Varying a minibinder against a BolA family protein

The surface this binder covers, on a bacterial BolA family transcriptional regulator, runs from a helical face across a loop to the neighboring strands. It offers nonpolar side chains, charged groups and exposed backbone. The binder is a helical miniprotein of 94 residues. All structures and effects on binding described here are computed estimates, and none has been tested by experiment.

Target sequence: MAVSLQFVKECIEKSLPGSQVSVRDLVGDGDHLEALVVSEAFEGKGLLEQHKMVFNALGETMKADLHALKLKTYSPSQWEKTKQS

Starting binder sequence: SKSIKELQNEAEALINEMAAQPSSFARQFAAYQRDLLKDQRAMPSARLKRNAAETMLNFATDPEVMREFRGKSRTIRRIMRRMIRVIREMIRVL

Structure prediction before any mutation:
């Protein structure tokens, strides 16, 4: 379980350098994950493009051990706005 | 009761209907779901197929995605509701 979370985090960080990546196990079974990704690469991108970029970052290697994944994606500008409410 | 193959075919038909809509967001969403469905069909086990369908559902029910669809035509919203229902049924039967 911990290895799977770290592996997902590292895959995203490798493909989206400098990103803030947090991965958690939603239900504690190691098979239902949430990834929160804050990345400069998302600035000016719409939601669907941001999600596509994360799935591309996970690559073919992750497809052989596919977890149910929920994504939360933000540019730094979007992330800063969530702190101001 | 529908088989997983019948549900996959229904989902594909709904994705194609969404792809034909005059909304750029709807077409991009359809393209994304099509890629996820391709992966879902290719999974070698029921567990992996279920996980892929849950990922499809997570995207379809993401609050920001739902907010975008709330402003779309009645036709687009109906296709979306049907897609969500089919994806949920995949998860139930797997």
């Amino acid at each position: 379980m911990a290895v799977s979370l770290q592996f997902v985090k590292e895959c995203i960080e490798k493909s989206l350098p400098g990103s803030q990546v947090s991965v958690r196990d939603l239900v504690g079974d190691g098979d239902h994950l949430e990834a929160l990704v804050v990345s400069e690469a998302f600035e000016g991108k719409g939601l669907l493009e941001q999600h596509k970029m994360v799935f591309n970052a996970l690559g073919e290697t992750m497809k052989a051990d596919l977890h149910a994944l929920k994504l939360k994606t933000y540019s730094p500008s979007q992330w800063e706005k969530t702190k101001q409410s | 009761s529908k088989s997983i193959k019948e549900l996959q075919n229904e989902a594909e038909a709904l994705i194609n209907e969404m792809a034909a809509q005059p909304s750029s967001f709807a077409r991009q969403f359809a393209a994304y779901q099509r890629d996820l469905l391709k992966d879902q069909r290719a999974m070698p086990s029921a567990r992996l197929k279920r996980n892929a369908a849950e990922t499809m559902l997570n995207f379809a029910t993401d609050p920001e995605v739902m907010r975008e669809f709330r402003g779309k035509s009645r036709t687009i919203r109906r296709i979306m509701r049907r897609m969500i229902r089919v994806i949920r049924e995949m998860i139930r039967v797997l």

Each mutant is made from, and compared with, the parent sequence, meaning the best design up to that point.

The predicted affinity of the R47Y and N58L double mutant sinks far below that of the parent sequence. In the binder's third helix, Arg47 forms a salt bridge with target Asp31, while Asn58 hydrogen bonds to the backbone of target Leu69 and lies against Lys70. Tyrosine lacks the charge, and a leucine side chain cannot hydrogen bond. The mutant has no reliable bound model, and either loss could be responsible.

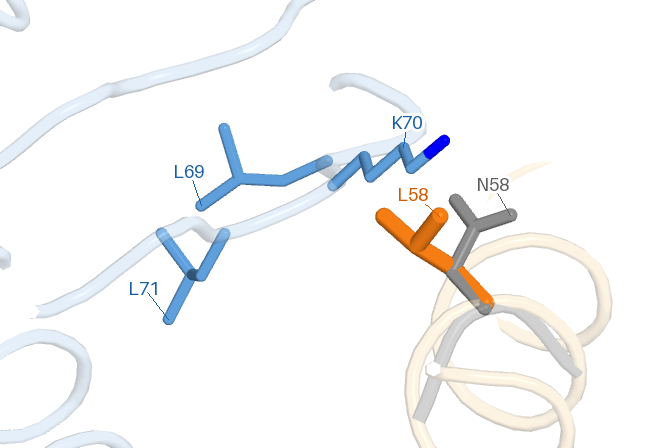
N58L, overlaid on the parent's pose near target Leu69, Lys70 and Leu71, with the old side chain gray, the new one orange and target residues blue. Throughout, dashed lines are the polar contacts of just the one model drawn; some don't hold up in repeat predictions, and the text doesn't count them.

In terms of modeled binding, N51I is a large step backward. Binder Asn51, also in the third helix, hydrogen bonds to target Asp31 and the Leu66 backbone, and rests against His67 and Ala68. The mutant cannot be placed with confidence, plausibly because isoleucine brings a branched, nonpolar group to a site with polar partners.

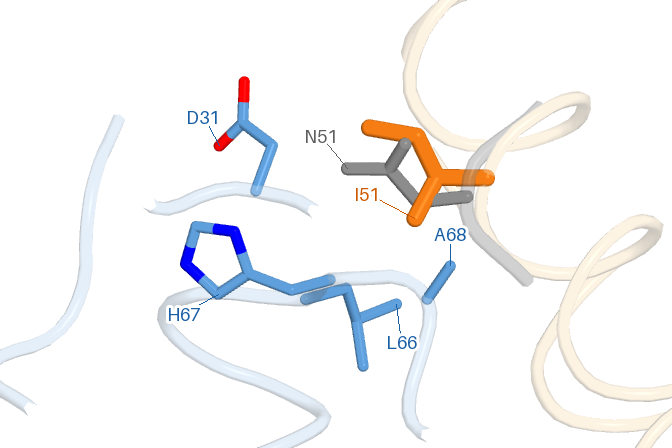
N51I beside target Asp31, Leu66, His67 and Ala68.

The computed verdict on N58E is greatly reduced binding. Glutamate is longer than asparagine and, when charged, cannot donate a hydrogen bond. It probably cannot maintain the link to the backbone of target Leu69, although the model is too uncertain to show its contacts.

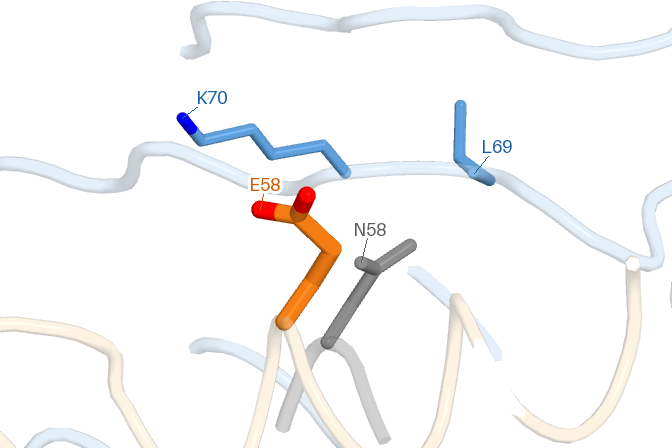
N58E beside target Leu69 and Lys70.

As a variant of the parent sequence, T55M is predicted to be a much weaker binder. Binder Thr55, in the third helix, also hydrogen bonds to the backbone of target Leu69. No dependable pose emerges for methionine, which gives up the hydroxyl and needs more room.

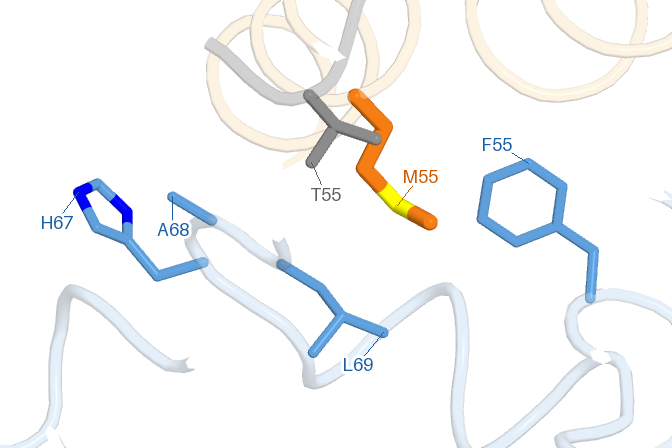
T55M among target Phe55, His67, Ala68 and Leu69.

With D39K and N51V together, expected affinity falls below that of the parent sequence. Asp39, in the binder's second helix, forms a salt bridge with target Lys63. Lysine reverses that charge, while valine removes the hydrogen-bonding amide of binder Asn51. The new contacts are unresolved, and the two effects cannot be separated.

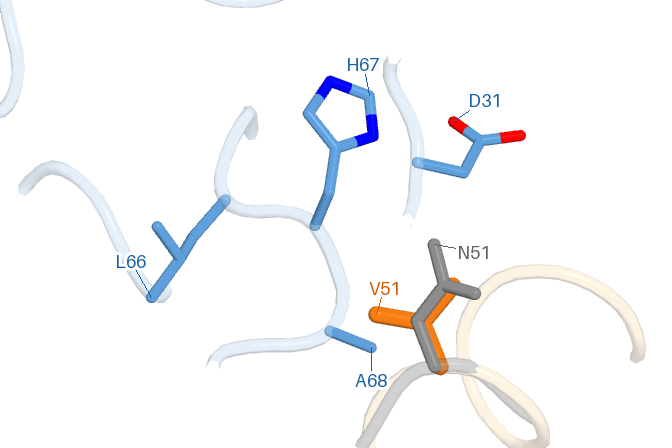
N51V beside target Asp31, Leu66, His67 and Ala68.

For predicted binding, N51W with E54L is a major setback. Glu54, in the binder's third helix, hydrogen bonds to target His32 and touches Ala68. Replacing both it and Asn51 with hydrophobic residues presumably leaves polar target groups without partners, and tryptophan may also crowd the loop. The modeling settles on no trustworthy arrangement.

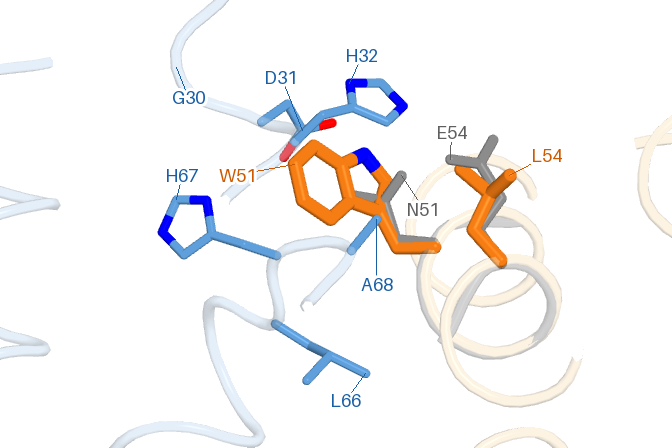
N51W and E54L, overlaid on the parent's pose near target Asp31, His32, Leu66, His67 and Ala68.

The verdict on Y32L with D39K is greatly improved predicted binding. In the binder's second helix, Tyr32 lies against target His51 and Lys52 and hydrogen bonds to the His51 backbone; the smaller leucine keeps just the Lys52 contact. Binder position 39 changes partners, trading its salt bridge with target Lys63 for one with Asp65 and leaning on Phe55. Elsewhere, binder Met43 now meets target Asp65, and binder Asn58 packs against target Leu69.

Lysine may suit this spot because its long chain can pass an aromatic ring and still reach an acid, while leucine may let the helix settle closer. Neither mutation is tested alone, so the credit belongs to the pair. Both enter the parent sequence.

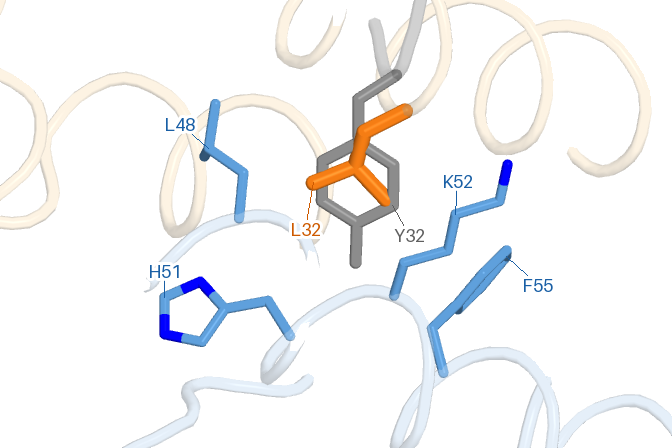
Y32L among target Leu48, His51, Lys52 and Phe55.

Made from this new parent, R47Y is modeled as an about equally effective binder. Tyrosine replaces the salt bridge to target Asp31 with a hydrogen bond and packing against the same residue, apparently a fair exchange. Arg47 stays.

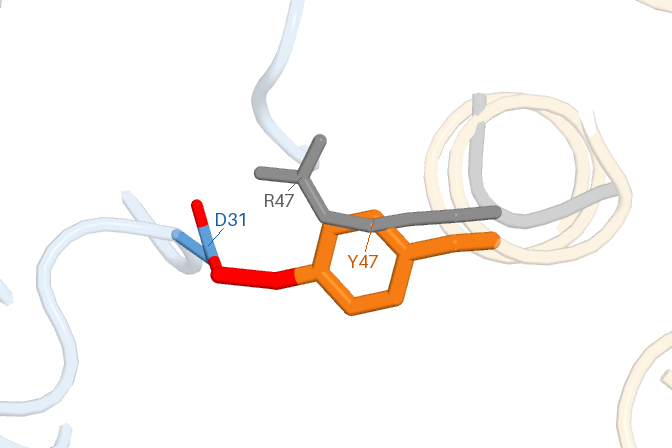
R47Y beside target Asp31.

The computed affinity of the D35Y and E54K mutant drops far below the parent's. In the binder's second helix, Asp35 only grazes target Lys52 and Phe55, and tyrosine is similarly peripheral to Phe55 and Asn56. Binder Lys54 keeps the glutamate's hydrogen bond to target His32 and its contact with Ala68. Target Phe55 loses packing from binder Lys39 and gains it from Thr55. These modest shifts do not explain so large a drop.

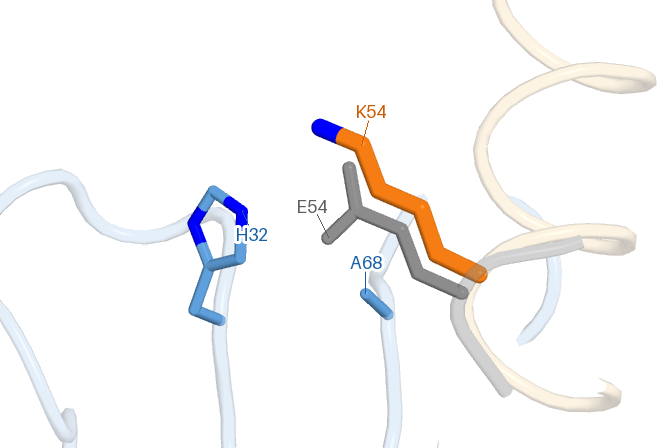
E54K beside target His32 and Ala68.

In terms of expected binding, T55M on the current parent is a large step backward. Methionine reaches target Phe55, Met62 and Leu69, but the hydrogen bond to the Leu69 backbone disappears. Binder Val65 gains contact with target Leu47, while binder Met43 and Asn58 lose their packing against target Asp65 and Leu69, respectively. Added hydrophobic contact seems a poor substitute for a small, well-placed hydroxyl.

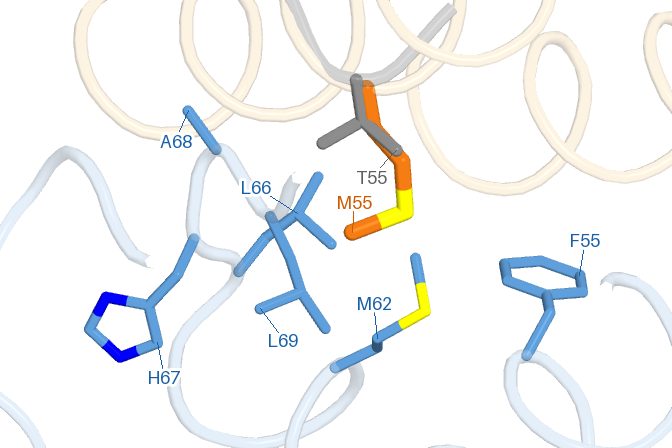
T55M among target Phe55, Met62, Leu66 and Leu69.

The modeled verdict on N51S is reduced binding. Serine still touches target His67 but loses the asparagine's contact with Ala68 and its hydrogen bond to the Leu66 backbone. Binder Met43 also parts from target Asp65. Polarity alone appears insufficient here, perhaps because serine is too short.

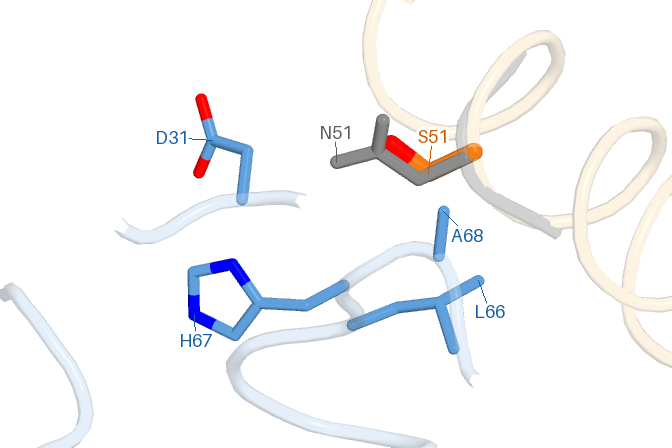
N51S beside target Asp31, Leu66, His67 and Ala68.

On its own, E54K is predicted to bind about as well as the parent sequence. Lysine preserves the hydrogen bond to target His32 and the packing against Ala68, which is reasonable because histidine can either donate or accept. This points to D35Y, alone or in combination, as the source of the earlier double mutant's decline. The parent keeps Glu54.

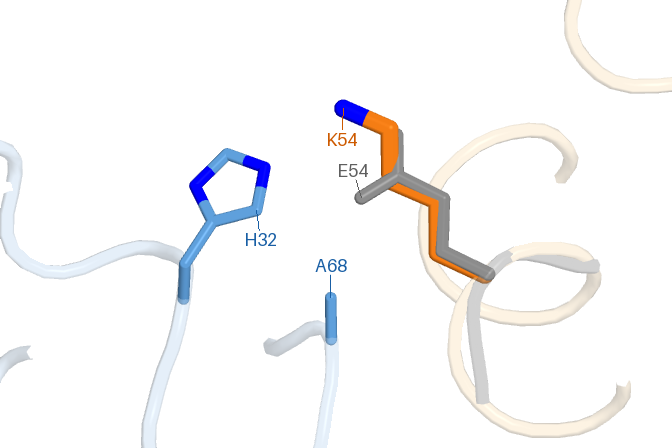
E54K with target His32 and Ala68.

The D62K mutant's predicted affinity rises above the parent's. Asp62, in the loop after the binder's third helix, only brushes target Leu47, His51 and Leu71. Lysine lies along His51 and hydrogen bonds to the Leu71 backbone, suggesting that its reach and donor group engage a site that aspartate cannot.

Packing also shifts elsewhere. Binder Leu32 and Thr55 take over from Lys39 against target Phe55, binder Phe59 replaces Phe29 against target Leu48, and binder Asn58 loses its packing against target Leu69. D62K is carried forward.

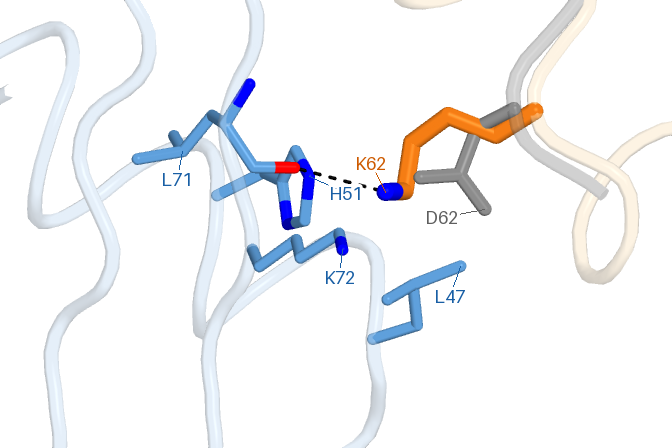
D62K among target Leu47, His51, Leu71 and Lys72.

For computed binding, N58W is a severe loss. The parent's Asn58 still hydrogen bonds to the backbone of target Leu69 and touches Lys70. Tryptophan yields no convincing complex, and its large ring is probably hard to fit so near the strand.

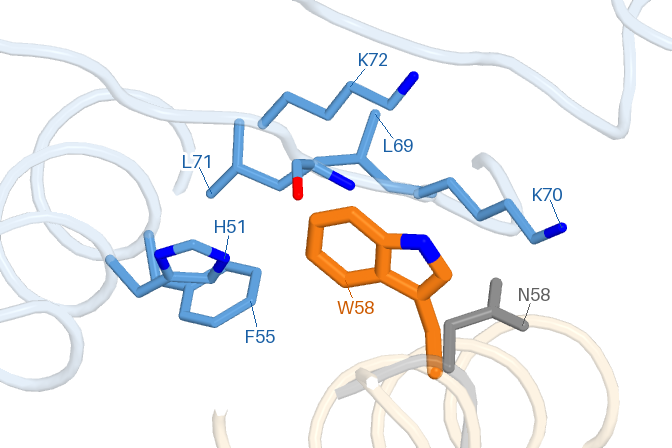
N58W, overlaid on the parent's pose near target His51, Phe55, Leu69, Lys70 and Leu71.

The verdict on K39M with T55M is sharply reduced predicted binding. Binder Lys39 gives up its salt bridge with target Asp65 and a hydrogen bond to the Phe55 backbone, and methionine instead touches Lys63 and Leu66. At binder position 55, hydrogen bonds to the backbone of target His67 and Leu69 vanish, leaving packing against Phe55, Leu66 and Leu69. Binder Asn58 also loses its backbone hydrogen bond, and Met43 its contact with target Asp65. Since T55M alone fares badly on earlier parents, the cost of K39M is unknown.

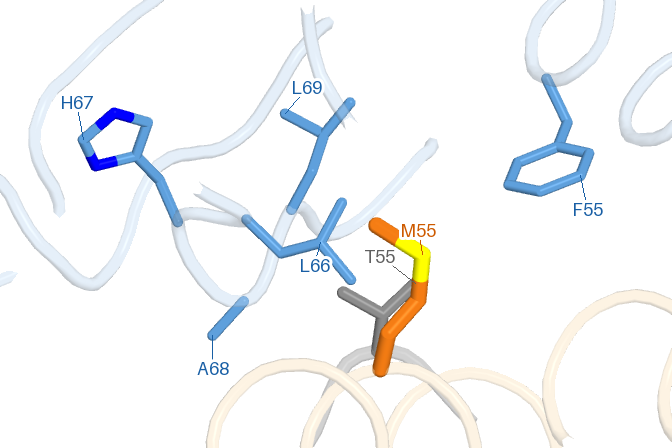
T55M among target Phe55, Leu66, His67, Ala68 and Leu69.

As a variant of the parent sequence, E54D is expected to be a much weaker binder. Aspartate keeps the charge but is one carbon shorter, and the mutant's placement is uncertain. Given that lysine is tolerated here, reaching target His32 and Ala68 seems to matter more than the sign of the charge.

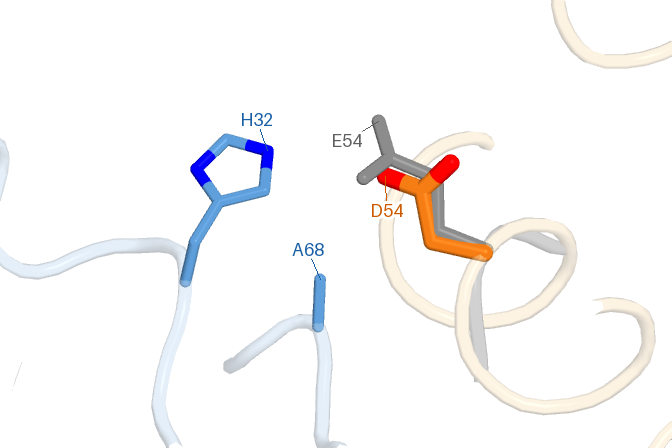
E54D, overlaid on the parent's pose near target His32 and Ala68.

The L48V mutant's modeled affinity stays roughly level with the parent's. Leu48, in the binder's third helix, rests against target Leu66, and valine does the same. The smaller nonpolar side chain appears adequate, but the mutation is not kept.

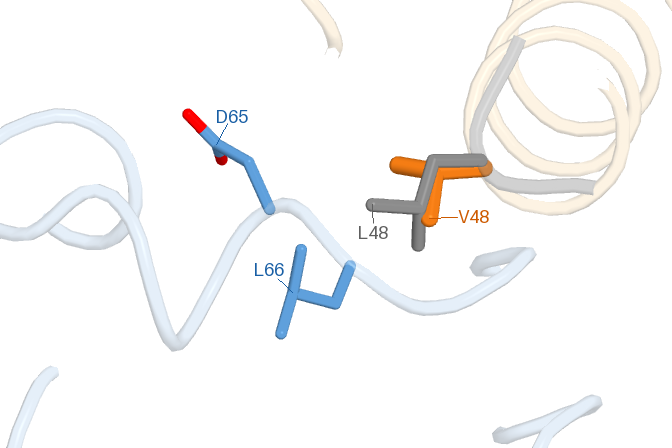
L48V beside target Asp65 and Leu66.

In terms of predicted binding, Q28V is a large step backward. Gln28, in the binder's second helix, makes only glancing contact with target Leu48, and the valine mutant has no well-defined pose. The contacts offer little explanation, though valine's lower preference for helices could contribute.

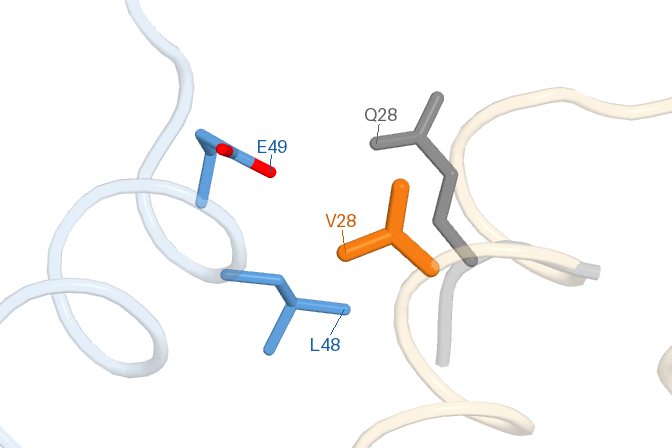
Q28V beside target Leu48 and Glu49.

The computed verdict on F59L is improved binding. Phe59, in the binder's third helix, presses against target Leu48 and His51, whereas leucine only skims them. Binder Leu32 now reaches target Leu48, so removing the ring may let neighboring side chains fit better. F59L joins the parent sequence.

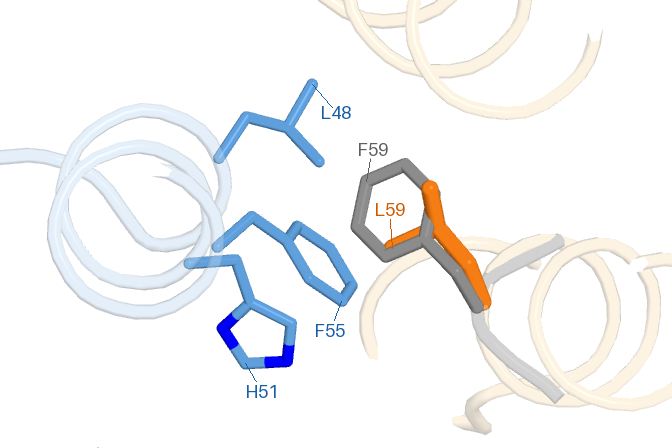
F59L among target Leu48, His51 and Phe55.

The best design overall carries Y32L, D39K, F59L and D62K. It is predicted to bind far better than the starting design, and its interface is modeled with confidence.

Final binder sequence: SKSIKELQNEAEALINEMAAQPSSFARQFAALQRDLLKKQRAMPSARLKRNAAETMLNLATKPEVMREFRGKSRTIRRIMRRMIRVIREMIRVL

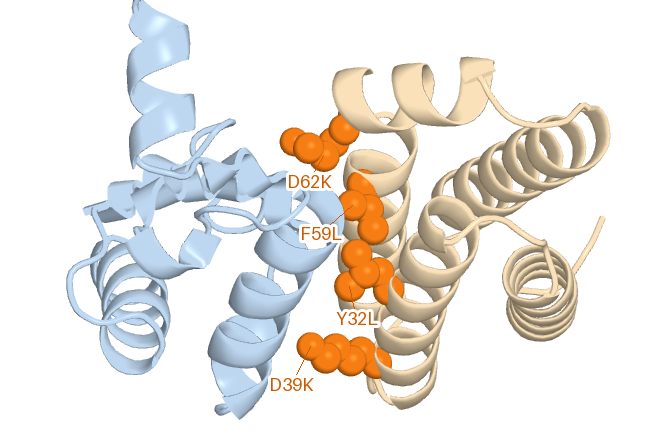
The whole final complex, with the target pale blue, the binder pale orange and the side chains that differ from the start as orange spheres.

Against this target, the predictions favor a row of precisely sized polar side chains facing exposed backbone: binder Asn51 at target Leu66, and binder Thr55 and Asn58 at target Leu69. Binder Lys62 extends that row to target Leu71. Around it, they favor lysine at binder position 39 to pair with target Asp65, a long polar residue at 54 to reach target His32, and arginine or tyrosine at 47 for target Asp31.

On the target's helical face, around Leu48, Lys52 and Phe55, the models favor nonpolar packing from binder Phe25, Leu32 and Leu36, with leucine preferred to phenylalanine at 59, although the benefit of Leu32 is seen only together with Lys39. Leucine or valine at binder position 48 serves to cover target Leu66. The predictions argue against trading the hydrogen bonds at binder positions 51, 55 and 58 for hydrophobic bulk, shortening 51 or 54, and placing glutamate at 58, valine at 28 or, probably, tyrosine at 35.